# Questions about a nanobody and a TRM112-like protein

The target is the multifunctional methyltransferase subunit TRM112-like protein from Protostomia.

Target sequence: MKLLTHNFLSSRFLKNVTTGYPLKLTIEEKNVVEAEIDVNFLKNVMVKIDYAVLYEAAKSVGEDENLPSPNAIVDIDSLNEQQLKQLHRVLVCLDVVIGSLECPETGRIFPIRDGIPNLLVNEDEVS

Starting nanobody, numbered sequentially along the chain: QVQLQESGGGLVQAGGSLRLSCAASGNTFFGYIAGWYRQAPGKEREFVAAILGEHETVYADSVKGRFTISRDNAKNTVYLQMNSLKPEDTAVYYCASGLFYYWGQGTQVTVSS

A model of the two together, with the target as the first chain:
């Protein structure tokens, strides 16, 4: 699971869940797969994400060093080389291979196995 | 493991339309993030469009307003509707899942003037 995927996941489909965001991430295994930096992709993605949530997710997995501060608007064109590389790493290269996602309201746990989050639930659990 | 298969490429005149499809197979979910990249001869692979989560979409500036990405979860398939095609859109189009972790074989799109 990419941290970019985590940024767009919620448990709002569950009964009695109002926000269900962000999901609490627990990591057991991570991997890094190198990819070329795509500045156009990063610019367009940064407009859509909750960066504070991305920063905290990266911090929870020990990947917050050199990330741009979440206290200011992130401008891709103003980042130094180390900041740009780390942002690309956490958005694109980093993969949570084994772990879990937890609803912050109900504590419902969803597994991450082989890098794939499984948010499948029984019909009686949805609103 | 996820396998991706693109289809719907071909030859089209400028101003025309094509719809690309990318079907995921295997025992894993076709992820919450999926997208399209393209590579023209002698150029680096470039971002085209992506779906982020359930409804969020992002596009390269060169295709905004002309291309639409969509998903059918029941078919485990992602689509790229390409309208108002230009010769500059000529490339091999690659489907990607898990944010560039799994790639398809590519499908050729050729836009003639």
């Amino acid at each position: 699971m990419k941290l970019l995927t985590h940024n767009f996941l919620s448990s709002r489909f569950l009964k009695n869940v109002t926000t269900g965001y962000p999901l609490k991430l627990t990591i057991e295994e991570k991997n890094v797969v190198e990819a070329e930096i795509d500045v156009n992709f990063l610019k367009n993605v940064m407009v859509k994400i909750d960066y504070a949530v991305l920063y905290e997710a990266a911090k929870s997995v020990g990947e917050d060093e050199n990330l741009p501060s979440p206290n200011a608007i992130v401008d891709i064109d103003s980042l130094n080389e180390q900041q740009l590389k780390q942002l690309h790493r956490v958005l694109v290269c980093l993969d949570v291979v084994i772990g879990s996602l937890e609803c912050p309201e109900t504590g419902r746990i969803f597994p991450i196995r082989d890098g794939i989050p499984n948010l499948l639930v029984n019909e009686d659990e949805v609103s | 493991q996820v396998q991706l298969q693109e289809s719907g490429g071909g030859l089209v005149q400028a101003g025309g339309s094509l719809r690309l499809s990318c079907a995921a197979s295997g025992n894993t979910f076709f992820g919450y993030i999926a997208g399209w990249y393209r590579q023209a001869p002698g150029k680096e692979r470039e971002f085209v469009a992506a779906i982020l989560g359930e409804h969020e979409t992002v596009y390269a500036d060169s295709v905004k307003g002309r291309f639409t990405i969509s998903r059918d979860n029941a078919k485990n398939t992602v689509y790229l509707q390409m309208n108002s095609l230009k010769p500059e859109d000529t490339a091999v189009y690659y489907c990607a899942s898990g944010l560039f972790y799994y790639w398809g074989q590519g499908t050729q799109v050729t836009v003639s003037s």

Every structure and every change in binding here comes from computation, not measurement.

## 1. F29P

Our template, the best design so far, is at first the starting nanobody, whose CDR1 residue F29 grazes target I116. Does F29P improve the fit?

No, predicted binding is about the same, and the template stays. Proline makes no lasting contact with the target. Binder D61 gains hydrogen bonds to target N40, with no evident benefit.

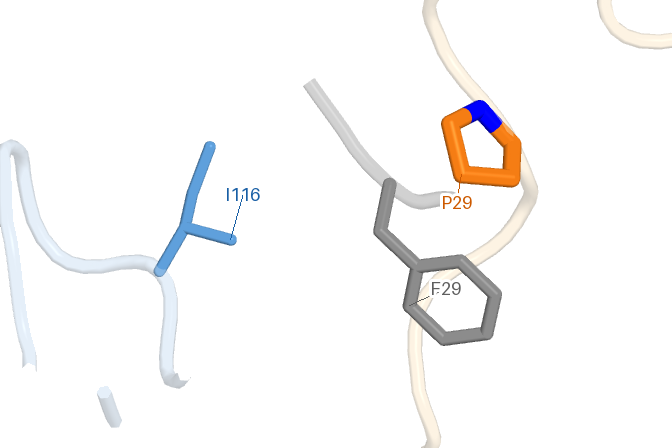
F29P near target I116, with the old side chain gray, the new one orange and target residues blue. Only one of the repeated predictions is pictured each time, with dashes for its possible hydrogen bonds; the discussion ignores those that don't recur across predictions.

## 2. Y59K/Y101F

Y59 in CDR2 brushes target N44, while Y101 in CDR3 rests against target K2 and V33. After Y59K/Y101F, how well does the nanobody bind?

Less well, by prediction, so both tyrosines stay. The variant has no reliable modelled pose, so contacts cannot tell us whether the added charge or the lost hydroxyl is responsible.

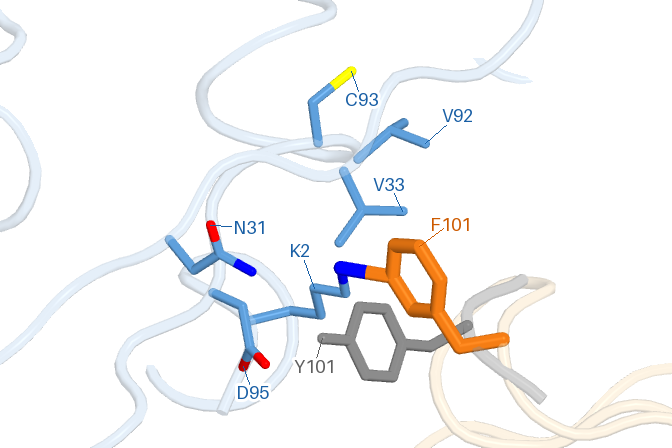
Y101F among target K2, V33, V92 and their neighbours.

## 3. L52R/V58E

In CDR2, L52 lies against target F8, and V58 against target N44, V45 and K48. Does L52R/V58E strengthen or weaken the complex?

It greatly weakens the predicted complex and is dropped. No convincing pose emerges. Putting two charges against partly nonpolar helices probably carries a cost in shedding water, though either mutation could be the main offender.

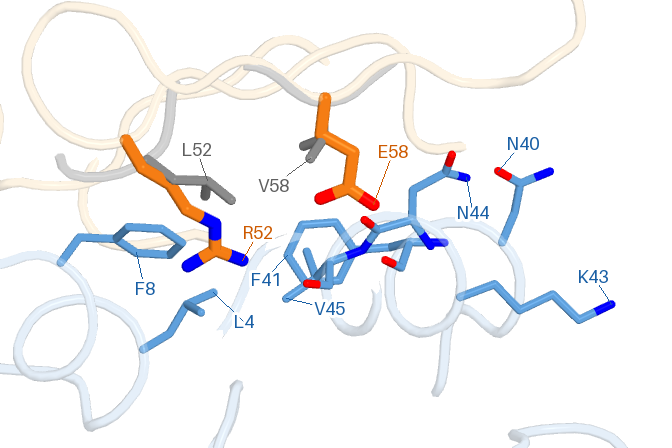
L52R/V58E laid onto the earlier design's pose, near target F8, F41, N44 and V45.

## 4. T57Q

T57 in CDR2 only just reaches target K48. Is binding enhanced by T57Q?

No, it is computed to be essentially unaltered, and threonine stays. The longer glutamine makes the same glancing contact, which suggests that this side chain contributes little.

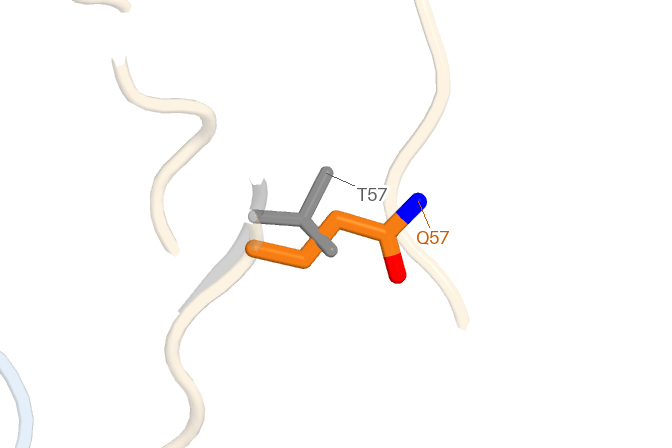
T57Q, with no target residue near enough to be drawn.

## 5. E56M

Next door, binder E56 leans on target F8 and forms a salt bridge with target K48. Is E56M an upgrade?

No, it is a large predicted downgrade, and we keep glutamate. The variant cannot be placed reliably on the target. Methionine could in principle cover an aromatic ring, but it offers lysine no strong polar partner, which may be the trouble.

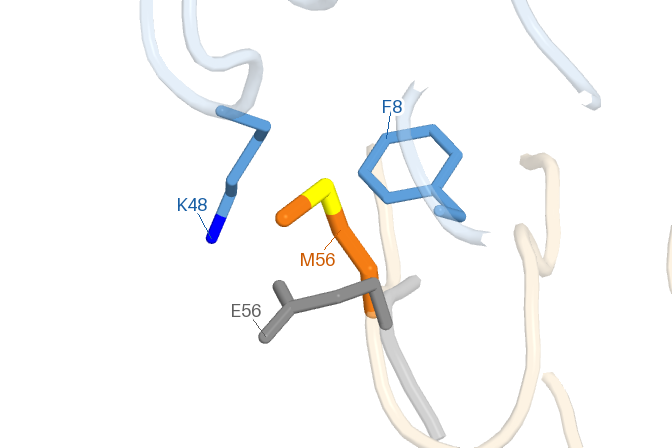
E56M beside target F8 and K48.

## 6. F29D

Return to binder F29 and its faint contact with target I116. Is F29D good or bad for binding?

Good, according to the prediction, and this variant becomes the template. D29 still only skims I116. Elsewhere, binder F100 gains contact with target A35, and binder D61 hydrogen-bonds to target N40. Those bonds also appeared with proline, which brought no gain, so the contacts offer no clear explanation.

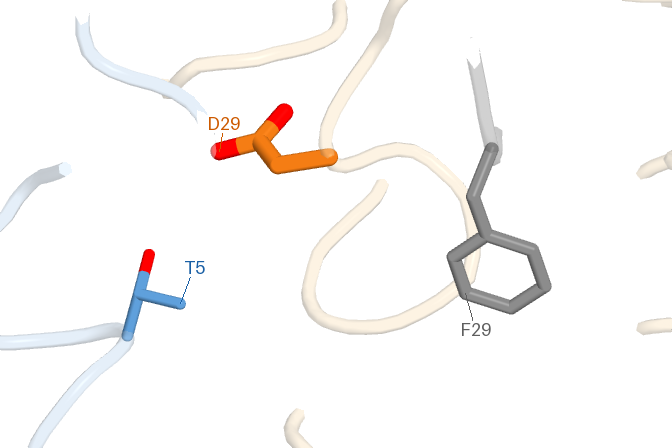
F29D near target T5, with the earlier binder laid onto the variant's pose.

## 7. E56Q

Binder E56 meets target F8 and K48, and glutamine would keep its shape without its charge. Does E56Q improve complementarity?

No, predicted binding worsens sharply, and the template stands. There is no dependable pose to inspect. Losing the salt bridge may contribute, but all we can say is that a neutral side chain of this length seems a poor substitute here.

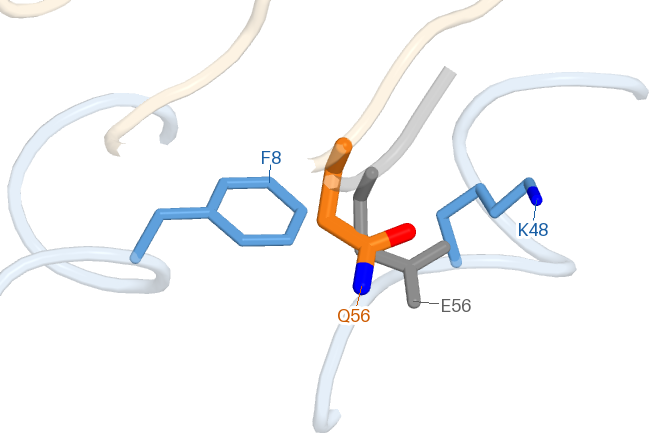
E56Q beside target F8 and K48.

## 8. L99N

L99 in CDR3 nestles against target L4 and F41. How well should the nanobody bind after L99N?

Far less well, the prediction says, so the mutation is discarded. No trustworthy pose is found. A polar amide probably suits this greasy patch badly, since it gives up hydrogen bonds to water that these target side chains cannot replace.

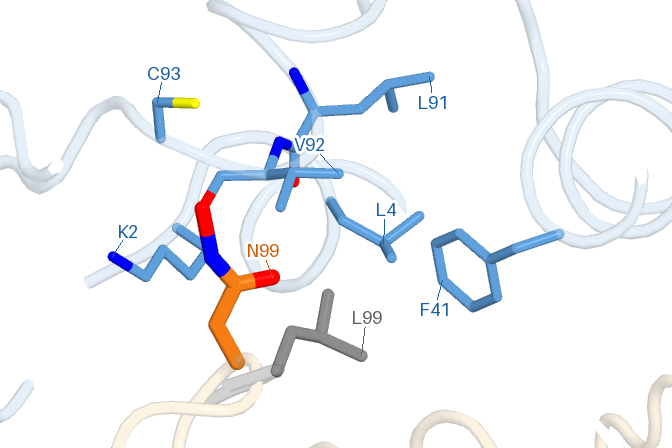
L99N among target K2, L4, F41 and V92.

## 9. N27E/Y32I

In CDR1, N27 contacts target I116, and Y32 spreads across target T5, L9, P117 and L119. Does N27E/Y32I make the complex stronger or weaker?

Weaker, as modelled, and the template is retained. E27 has no stable contact, I32 reaches only T5 and L9, and binder F100 loses target A35. The smaller footprint probably explains the decline, although we cannot divide it between the mutations.

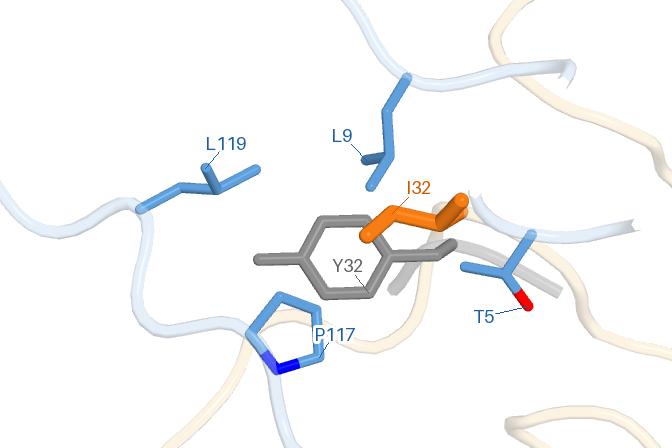
Y32I with target T5, L9, P117 and L119.

## 10. F30S/L99V

F30 in CDR1 has no consistent target contact, while binder L99 sits on target L4 and F41. Does F30S/L99V enhance binding?

Yes, predicted binding is enhanced, and both mutations enter the template. S30 likewise has no steady partner. V99 keeps L4, trades F41 for target K2 and V92, and makes a backbone hydrogen bond to K2. The gain comes despite binder D61 losing target N40 and binder F100 losing target A35.

Valine is nonpolar but shorter than leucine, which may let the backbone draw closer. Serine could still share the credit.

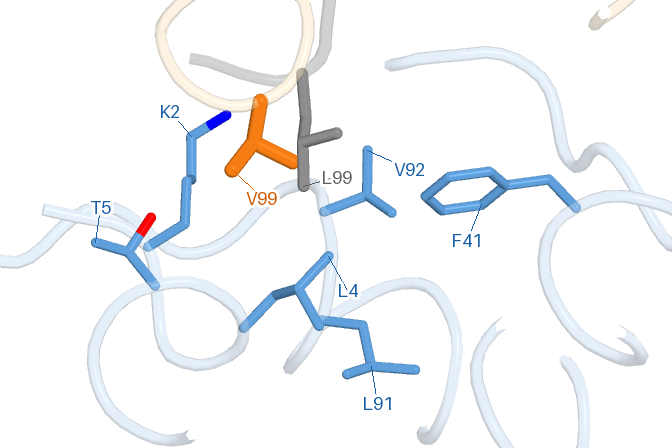
L99V among target K2, L4, F41 and V92.

## 11. F100W

The neighbouring CDR3 residue, F100, presses against target F41 and V92. Would you call F100W an upgrade?

Yes, it is a computed upgrade, and tryptophan joins the template. Its partners are the same, so the larger ring probably covers their hydrophobic surface more fully. This time the gain belongs to a single mutation.

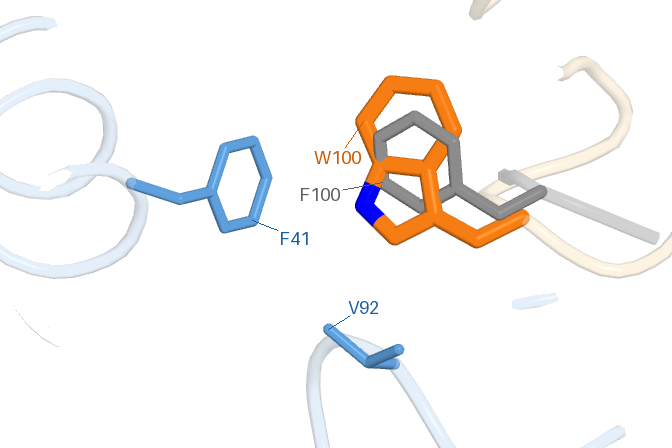
F100W against target F41 and V92.

## 12. Y32G/W100G

Binder Y32 now touches target F8 and L9 and hydrogen-bonds to the backbone of F8, while binder W100 covers target F41 and V92. Good or bad for binding: Y32G/W100G?

Very bad, by prediction, and both rings stay. The variant finds no well-defined pose. Glycine strips away both side chains and may also loosen the loops, but this trial cannot separate those effects.

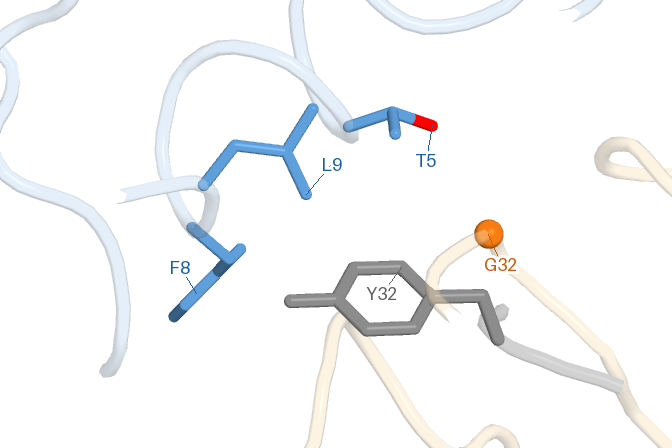
Y32G near target T5, F8 and L9.

## 13. G31N/Y101T

G31 in CDR1 has no regular partner on the target, and binder Y101 lies against target V33. Does G31N/Y101T improve the interface?

Yes, predicted binding improves, and this is our new template. Yet N31 makes no persistent contact and T101 merely brushes target K2. The contacts do not explain the gain, and neither mutation can be credited alone.

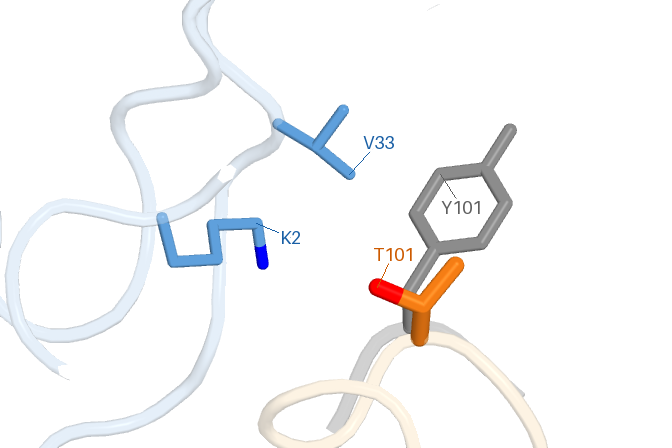
Y101T near target K2 and V33.

## 14. L52I/Y59L

Binder L52 now contacts target F8 and K48, and binder Y59 makes a backbone hydrogen bond to target N44. After L52I/Y59L, how well does the nanobody bind?

About as well as before, by prediction, so the template is unchanged. I52 keeps only F8, and L59 just grazes N44. Binder E56 shifts its packing from F8 to K48, binder V58 loses K48, and binder D61 regains its hydrogen bonds to target N40. The gains and losses may simply cancel.

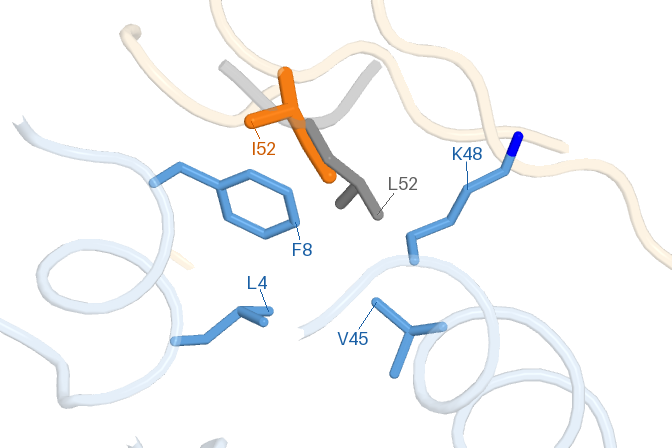
L52I among target L4, F8, V45 and K48.

## 15. L52Y

Stay with binder L52, against target F8 and K48. Does L52Y strengthen or weaken the complex?

It weakens the modelled complex severely, and leucine remains. No reliable pose is obtained. Since the variant with isoleucine is tolerated and those with tyrosine or arginine are not, this site probably needs a nonpolar side chain of moderate size.

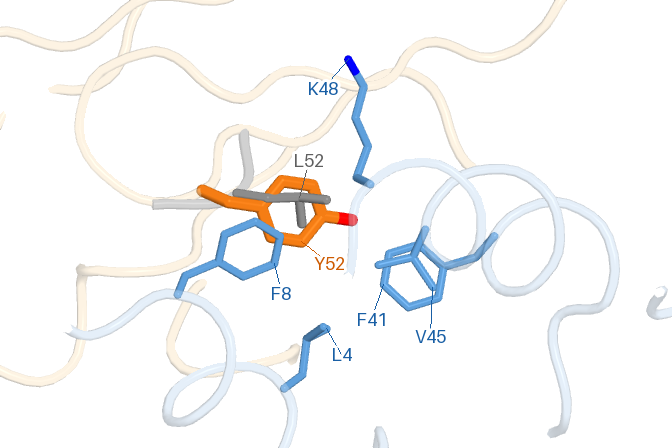
L52Y among target L4, F8, F41, V45 and K48.

## 16. E56N

Binder E56 still rests on target F8 and pairs with target K48. Is binding enhanced by E56N?

No, predicted binding is essentially unaltered, and the template keeps glutamate. N56 holds on to F8 without the salt bridge, so that bridge cannot be indispensable here. Perhaps a short amide fits where the longer, neutral glutamine and methionine do not. Those were tried on earlier templates, however, so the surroundings may also matter.

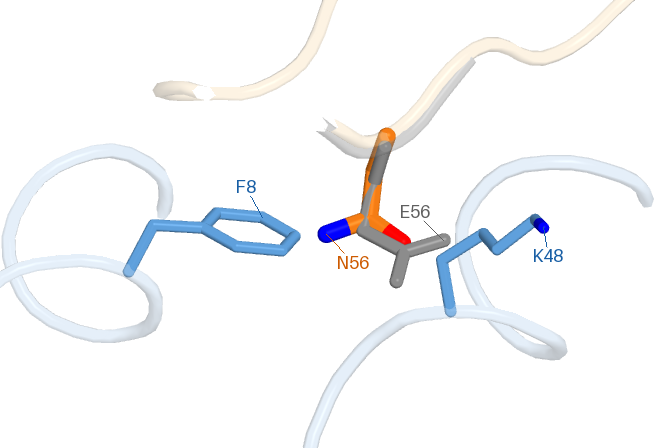
E56N beside target F8 and K48.

## 17. V99D

Binder V99 touches target K2 and L4, with a backbone hydrogen bond to K2. Is V99D an upgrade?

No, it is a steep predicted downgrade, and valine stays. D99 keeps its K2 contacts and adds hydrogen bonds to target T5 and the K2 backbone, but loses L4. Binder Y32 gives up target F8 for target L119, and binder L52 loses target K48. As with asparagine, a polar group seems ill suited to this hydrophobic patch, even with extra hydrogen bonds.

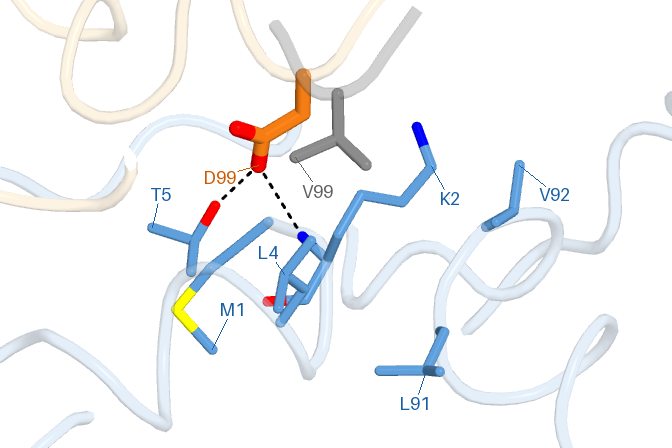
V99D among target K2, L4, T5 and V92.

## What does this target want?

The best design is the template from trial 13, carrying F29D/F30S/G31N/L99V/F100W/Y101T. It has a confidently modelled interface and is predicted to bind far better than the starting nanobody.

Final sequence: QVQLQESGGGLVQAGGSLRLSCAASGNTDSNYIAGWYRQAPGKEREFVAAILGEHETVYADSVKGRFTISRDNAKNTVYLQMNSLKPEDTAVYYCASGVWTYWGQGTQVTVSS

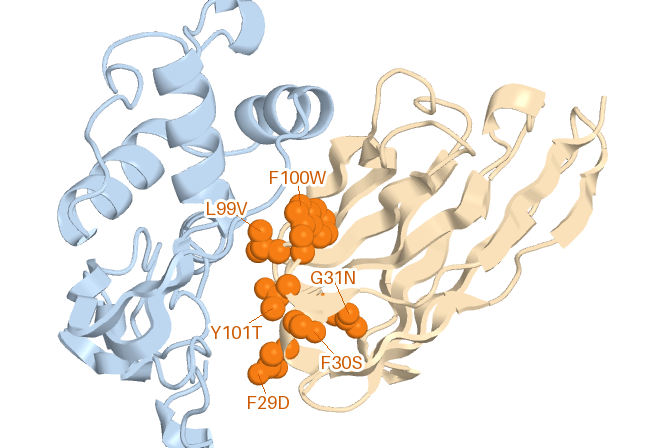
The whole final complex, with the target pale blue, the binder pale orange and side chains that differ from the start as orange spheres.

The predictions favor a hydrophobic pair in CDR3: a compact valine at 99 against target K2 and L4, and a broad tryptophan at 100 over target F41 and V92. In CDR1 they favor keeping Y32 against target T5, F8 and L9, although it was only ever changed alongside another residue.

In CDR2, they favor a medium aliphatic side chain at 52 and glutamate or asparagine at 56, both against target F8, with V58 retained along target N44, V45 and K48. Binder I33, F47 and K64 also make contacts but were never varied. At the margins, the predictions favor aspartate at binder position 29, while S30, N31 and T101 have support only from paired mutations.

They argue against asparagine or aspartate at binder position 99, tyrosine at 52, charges at 52 and 58 together, methionine or glutamine at 56, the Y59K/Y101F pair, and removing both rings at 32 and 100. Above all, they favor well-fitted nonpolar contact with target L4, F8, F41 and V92.